Designing a helical minibinder against an actinomycete phasin

A helical surface that mixes aliphatic, aromatic and charged side chains poses a problem of matching: a partner must cover the oily patches without stranding polar groups away from water. The surface here belongs to a phasin family protein from Actinomycetes, and the binder is a 64-residue miniprotein that meets it with two helices.

Target sequence: MADAKTTAQNVTADLEATAGRIRELNEKLITAAKQNGNVSLDVYEKTLTDMLSFSQQAADSTQNEVISAITKAHSDYITSITKVFTGAARDALK

Starting binder: SKKELIKEQEKHEKEVKKEAKEIAKEMKKDDDDDGKIEKIIKLFKLINQSNERFYELLKILLES

Folding the sequences together gives this model.
């Protein structure tokens, strides 16, 4: 019963849920920065990394080399931007 | 084509990464907290837009 179409639908749902969770995480960071001038950037980075790892596992389950490769490239890109952001935020909010 | 969409996404990500670095650089120059918070919000908006664009690409690729 788990055919390619069902697998693609499950992966799409997992990725959409992950995108929503990342959006919520980012909004929580904005709120914390506004309210306290202090954010738990270590927790943010760890949580984001776990979410990206879940996305990679979902992408890998398609057994499609192209899907896996572009997901990895995207995860690296998001991680890179995040480190620029968290580094700057740490410095700015001292 | 699917290859063209992937290349456009890669180009987008390079441009966003460059913009994020410039915003972070400008954030370090800001003297007040309101300017710094504005830059943080701008960075989050860029990340959200780029991430949503990527998931739309994946959806297209998976439907084929």
């Amino acid at each position: 019963m788990a055919d390619a179409k069902t697998t693609a639908q499950n992966v799409t749902a997992d990725l959409e849920a992950t995108a929503g969770r990342i959006r919520e995480l980012n909004e929580k960071l904005i709120t914390a920065a506004k309210q306290n001038g202090n954010v738990s950037l270590d927790v943010y980075e760890k949580t984001l990394t776990d979410m990206l790892s879940f996305s990679q596992q979902a992408a890998d389950s398609t057994q499609n080399e192209v899907i896996s490769a572009i997901t990895k490239a995207h995860s690296d890109y998001i991680t890179s931007i995040t480190k620029v952001f968290t580094g700057a935020a740490r410095d700015a909010l001292k | 084509s699917k290859k063209e969409l992937i290349k456009e996404q890669e180009k987008h990500e390079k441009e966003v990464k460059k913009e994020a670095k410039e915003i972070a650089k400008e954030m370090k120059k800001d003297d007040d907290d309101d300017g710094k918070i504005e830059k943080i919000i701008k960075l989050f908006k860029l990340i959200n837009q780029s991430n949503e664009r990527f998931y739309e690409l994946l959806k297209i690729l998976l439907e084929s």

All structures and binding effects below are computed estimates, which only experiment could confirm. Each mutant is made from, and compared with, the best design so far, called the incumbent. Substitutions always refer to the binder.

1. F54L weakens predicted binding. In the binder's second helix, Phe54 lies against target Ile70, Thr71 and His74, whereas leucine reaches only His74. The reduced coverage may contribute, although contacts also shift farther along the helix. The starting design remains the incumbent.

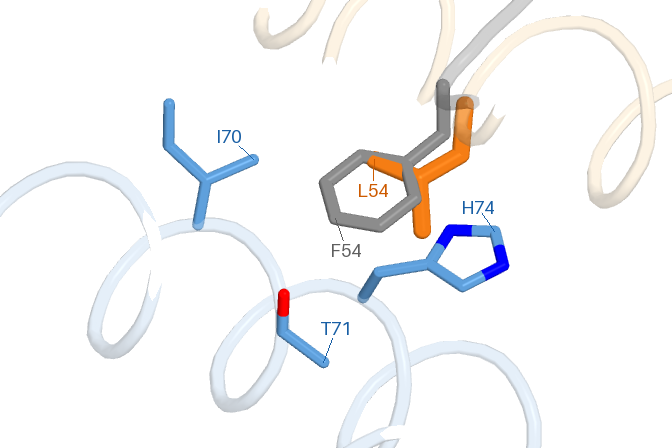
F54L beside target Ile70, Thr71 and His74, with the old side chain in gray, the new one in orange and target residues in blue. Throughout, dashed lines are the polar contacts of just the one model drawn; the text follows the consensus of the predictions, so the two can differ.

2. K17A/I41V leaves predicted affinity about level and is not kept. Alanine in the first helix gives up the lysine's hydrogen bond to target Ser80 and only grazes Tyr77 and Ile81. Valine, in the second, retains the isoleucine's contacts with target Ile30 and Lys34. Both positions appear to tolerate trimming, at least together.

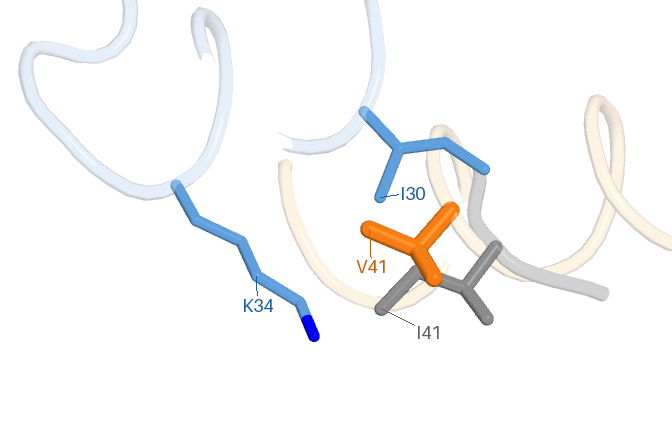
I41V with target Ile30 and Lys34.

3. With F44H, the modelled interface deteriorates. Binder Phe44 sits among target Asn26, Leu29, Ile30, Tyr44 and Phe85. Histidine gains a hydrogen bond to Asn26 but loses Leu29, Ile30 and Phe85, probably a poor exchange in such a nonpolar pocket. Phenylalanine stays.

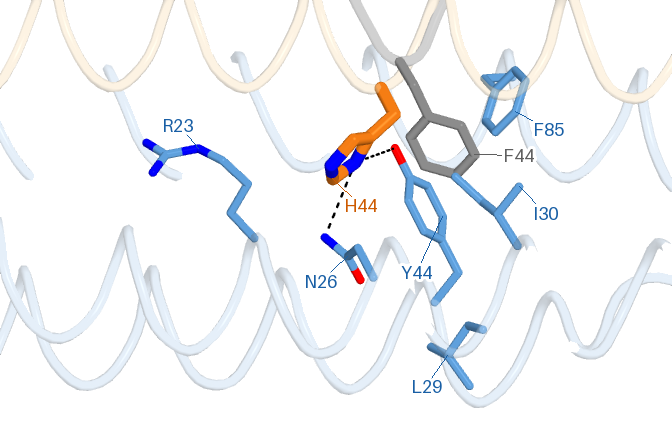
F44H among target Arg23, Asn26, Leu29, Ile30, Tyr44 and Phe85.

4. V16N/F44M makes little difference to predicted binding, and the incumbent stands. Asparagine rests on target Tyr77 as valine does, and flexible methionine reaches all of the phenylalanine's partners. The pocket seems not to require an aromatic ring.

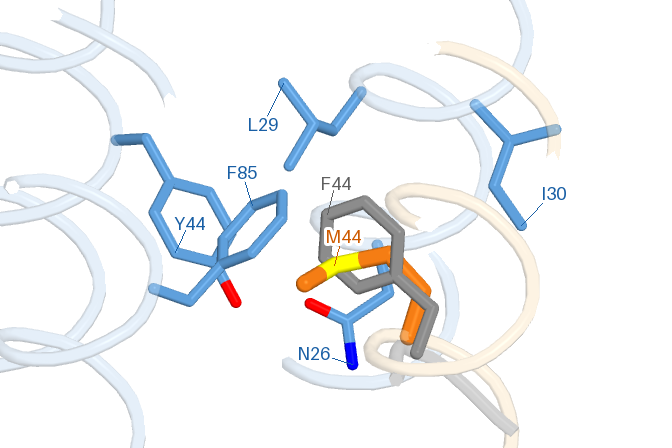
F44M among target Asn26, Leu29, Ile30, Tyr44 and Phe85.

5. On making S50L, predicted affinity falls. Binder Ser50 touches target Tyr77 and hydrogen-bonds to it; leucine cannot make that bond and contacts Ile78 instead. Binder Val16 also loses Tyr77, though Lys14 gains it. A small hydroxyl apparently fits here better than added hydrophobic bulk, and serine is retained.

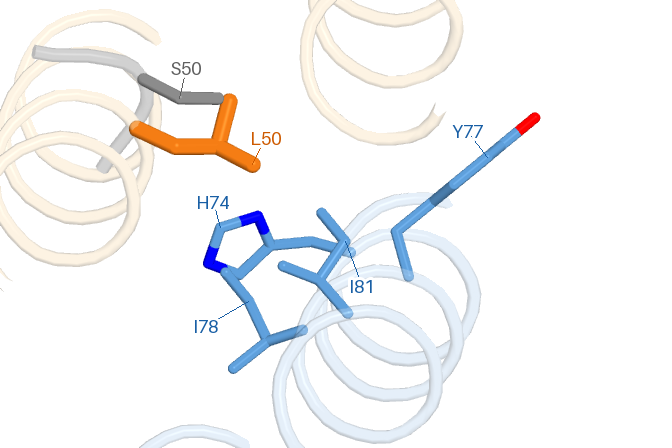
S50L near target His74, Tyr77, Ile78 and Ile81.

6. L58I has no appreciable effect on the modelled interface. Both isomers pack against target Leu15, Ile67 and Ile70, suggesting that this oily patch is indifferent to where the side chain branches. Leucine stays.

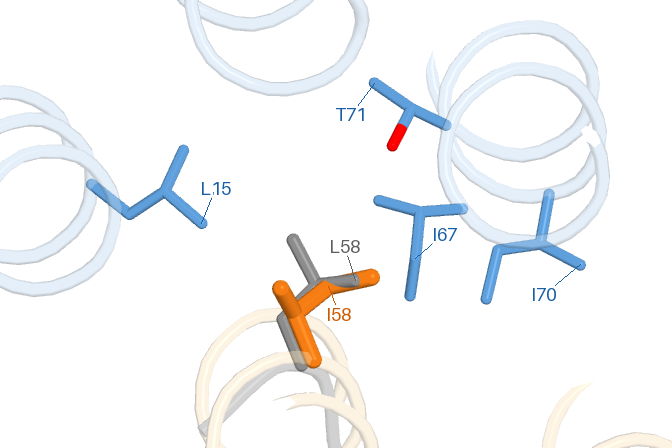
L58I with target Leu15, Ile67, Ile70 and Thr71.

7. For E13L/K59N, predicted binding is much weaker. In the incumbent, Glu13 hydrogen-bonds to target His74 and leans on Tyr77, while Lys59 touches target Thr12. Leucine removes a polar group and asparagine shortens a long side chain, but the mutant cannot be placed reliably on the target, so its contacts are unknown. The pair is dropped without either substitution being singled out.

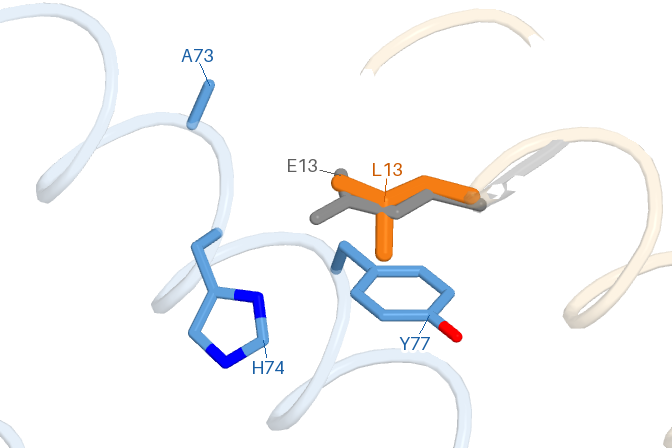
E13L, superposed on the incumbent's pose, near target Ala73, His74 and Tyr77.

8. F44M/E52D holds predicted affinity roughly steady. Methionine again preserves the pocket contacts, and aspartate, though shorter than glutamate, keeps the salt bridge to target Arg23. Each conserves the chemistry of the original, and neither is carried forward.

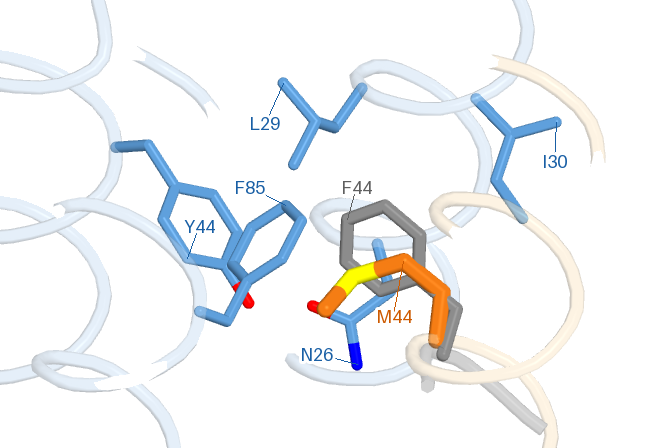
F44M surrounded by target Asn26, Leu29, Ile30, Tyr44 and Phe85.

9. Under F44E/Y55D, predicted affinity falls steeply, and no trustworthy arrangement of the complex emerges. Carboxylates replace both Phe44 in its pocket and binder Tyr55, which covers target Leu15 and Ala19 and hydrogen-bonds to target Ser55. The cost of burying charge against nonpolar surfaces is a plausible cause, though it cannot be divided between the sites. The mutant is discarded.

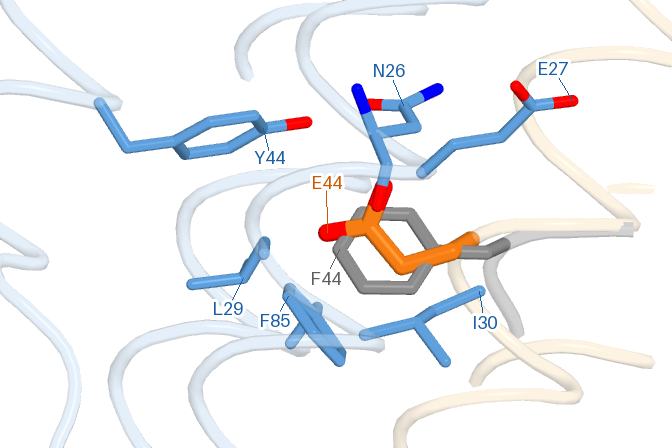
F44E, overlaid on the incumbent's pose, near target Asn26, Glu27, Leu29, Ile30, Tyr44 and Phe85.

10. L43R/F54L makes predicted binding far weaker and is set aside. Its position on the target is too uncertain for contacts to be read. Since F54L alone does less harm, the arginine probably adds to the loss, putting a charge where binder Leu43 covers target Phe85.

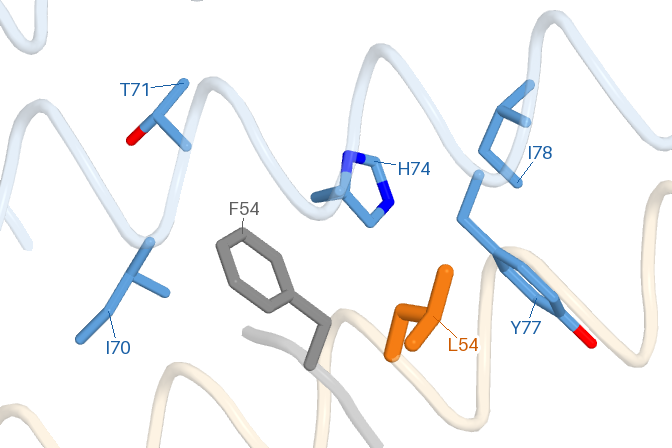
F54L near target Ile70, Thr71, His74, Tyr77 and Ile78.

11. With E13Q/F44I, predicted affinity rises sharply. Neutral glutamine stays on target Tyr77 but lacks the glutamate's hydrogen bond to His74. Isoleucine keeps target Asn26, Leu29, Ile30 and Phe85 while releasing Tyr44. Nearby, binder Lys45 now meets Ile30 and binder Ile47 meets Phe85, so a more compact pocket residue may let the helix settle closer. The gain belongs to the pair, since neither substitution is tested alone, and this mutant becomes the incumbent.

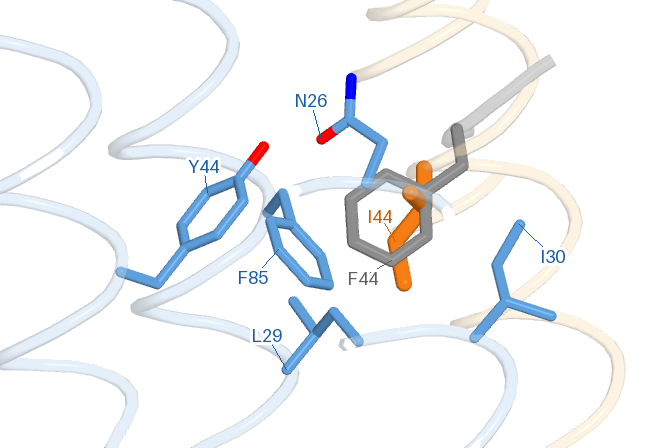
F44I among target Asn26, Leu29, Ile30, Tyr44 and Phe85.

12. I40W lowers predicted affinity. Tryptophan keeps the isoleucine's contacts with target Phe85 and Ala89 and adds Leu29, Ala33 and Leu41, while binder Met27 loses target Ala92. The bulky indole may disturb the surrounding fit despite its wider reach. Ile40 stays.

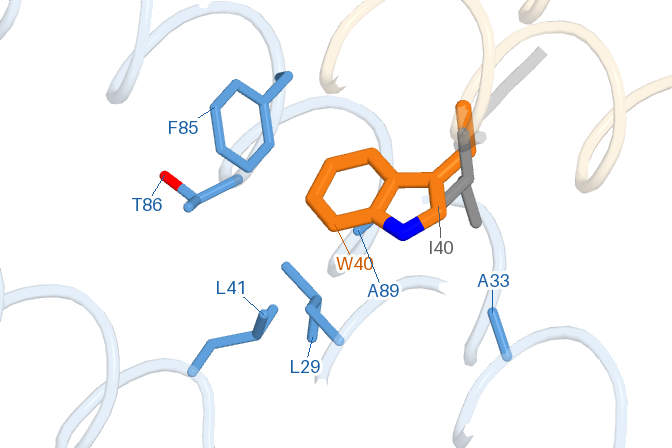
I40W near target Leu29, Ala33, Leu41, Phe85, Thr86 and Ala89.

13. After F54G, the modelled interface improves. Glycine gives up target Ile70 and Thr71 and scarcely meets His74, but its neighbors gain: binder Asn51 reaches target Ile78, and binder Tyr55 reaches Thr18 and His74. Elsewhere, binder Ala20 and Leu61 lose contact with the target. Removing the side chain altogether may permit a repacking that leucine does not, although that earlier test used a different background. Smaller is therefore not a general rule here. Gly54 joins the incumbent.

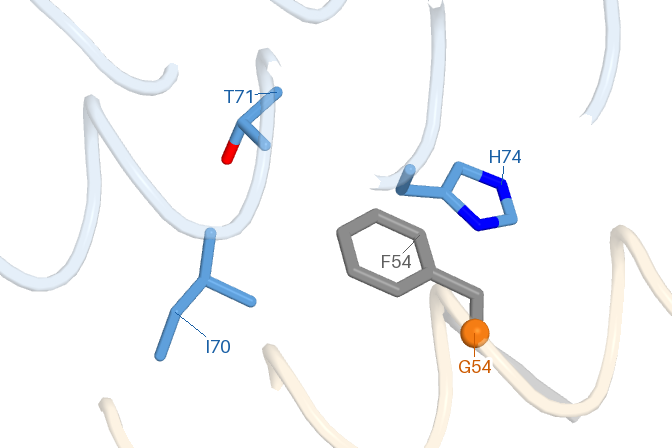
F54G beside target Ile70, Thr71 and His74.

14. I44V/G54P causes a large fall in predicted affinity and is not kept. Valine loses target Leu29. Proline contacts His74, but binder Tyr55 loses its hydrogen bond and packing with target Ser55, and binder Ile6 leaves target Ile70. Proline has no backbone NH to sustain a helix, which makes it a suspect, though this pair alone cannot establish that.

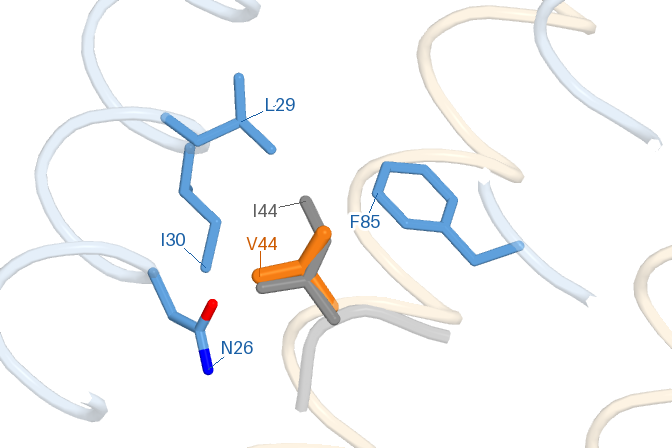
I44V with target Asn26, Leu29, Ile30 and Phe85.

15. K36V leaves predicted binding essentially unchanged. Lysine and valine both touch target Ala92, so the positive charge seems dispensable at this end of the second helix. The incumbent keeps lysine.

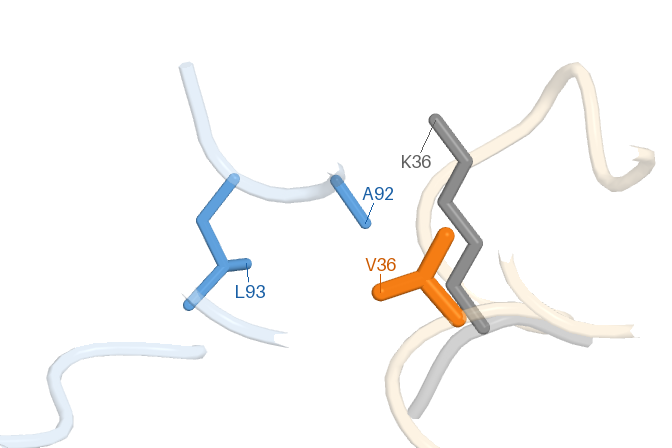
K36V near target Ala92 and Leu93.

16. Given I47T/E52Q, the modelled interface deteriorates. Threonine still touches target Ile81 and Phe85 but brings a hydroxyl to that nonpolar surface, and binder Ile40 loses Phe85. Glutamine forfeits the salt bridge and only brushes target Arg23. Either change could be responsible, and both are dropped.

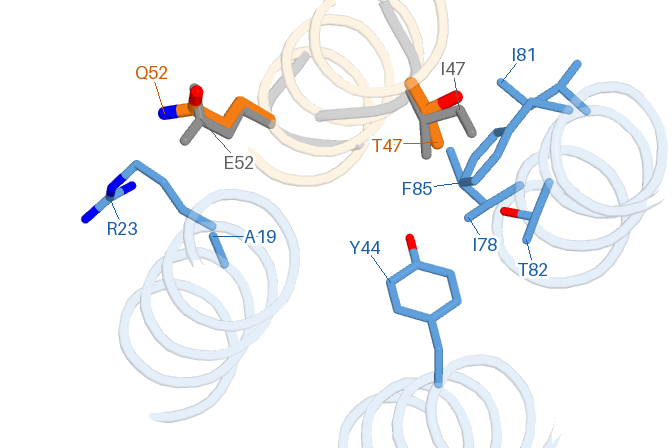
I47T/E52Q near target Ala19, Arg23, Tyr44, Ile78, Ile81, Thr82 and Phe85.

17. I44V by itself leaves predicted affinity about the same. Valine now keeps all the isoleucine's partners, target Asn26, Leu29, Ile30 and Phe85. This points to proline as the main liability in mutant 14, presumably through distortion of the helix. Isoleucine stays.

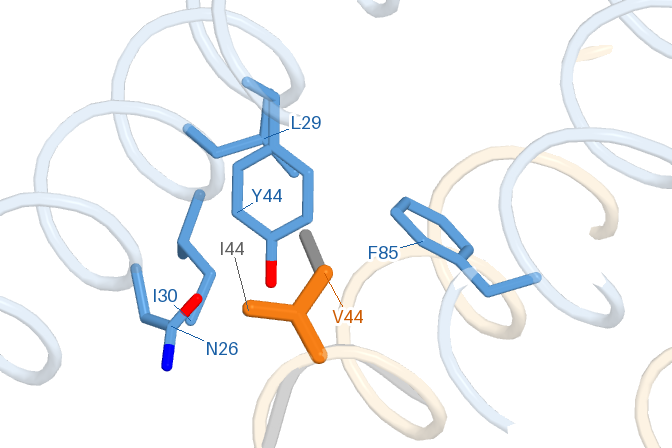
I44V among target Asn26, Leu29, Ile30, Tyr44 and Phe85.

18. With L62Q, predicted binding is neither stronger nor weaker to any clear degree. Glutamine keeps the leucine's contacts with target Ala8, Val11 and Ile67 and adds hydrogen bonds to Thr12 and the Ala8 backbone. Binder Glu63 also bonds to Thr12, while binder Leu58 loses target Leu15. The new bonds may merely offset lost packing and hydration, and the incumbent stands.

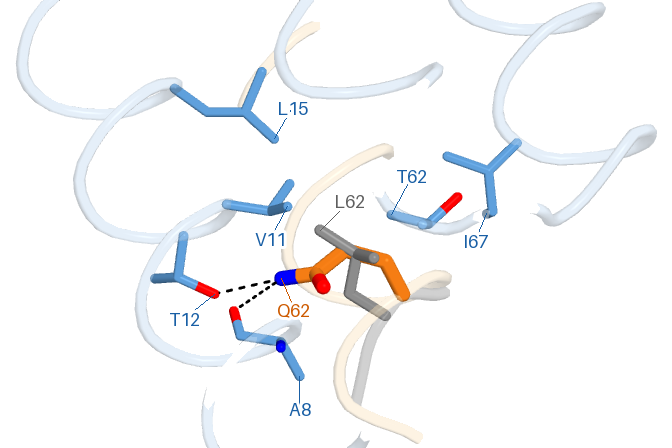
L62Q near target Ala8, Val11, Thr12, Leu15, Thr62 and Ile67.

The best design overall is mutant 13, carrying E13Q/F44I/F54G. Its interface is modelled with confidence, and its predicted binding is much stronger than that of the starting design.

Final binder: SKKELIKEQEKHQKEVKKEAKEIAKEMKKDDDDDGKIEKIIKLIKLINQSNERGYELLKILLES

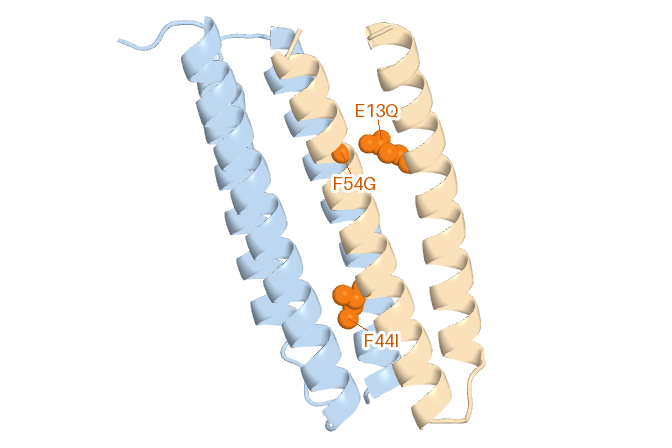
The whole final complex, with the target in pale blue, the binder in pale orange and side chains that differ from the start as orange spheres.

For this target, the predictions favor a nonpolar core on the binder's second helix, with Ile40, Leu43, Ile44 and Ile47 gathered around target Phe85. Position 44, which also faces target Leu29 and Ile30, suits a hydrophobic residue: isoleucine and valine perform alike, and methionine can stand in for phenylalanine. Farther along, binder Tyr55 and either leucine or isoleucine at 58 cover target Leu15, while glycine is the preferred residue tried at 54.

The favored designs keep polar partners beside this core: binder Ser50 for target Tyr77, Asn48 for Asn26, Asn51 for His74, and an acid at 52 for Arg23, although the asparagines are untested. The first helix covers target Tyr77 and Ile81, with glutamine at 13 supported only alongside Ile44. Binder positions 16, 17, 36, 41 and 62 tolerate the changes tried.

The models argue against histidine at 44, tryptophan at 40, leucine at 50 or 54, and proline at 54. On the evidence of paired substitutions, they also discourage charge at 43, 44 or 55 and the combinations E13L/K59N and I47T/E52Q. Extra contacts alone are no assurance of higher predicted affinity.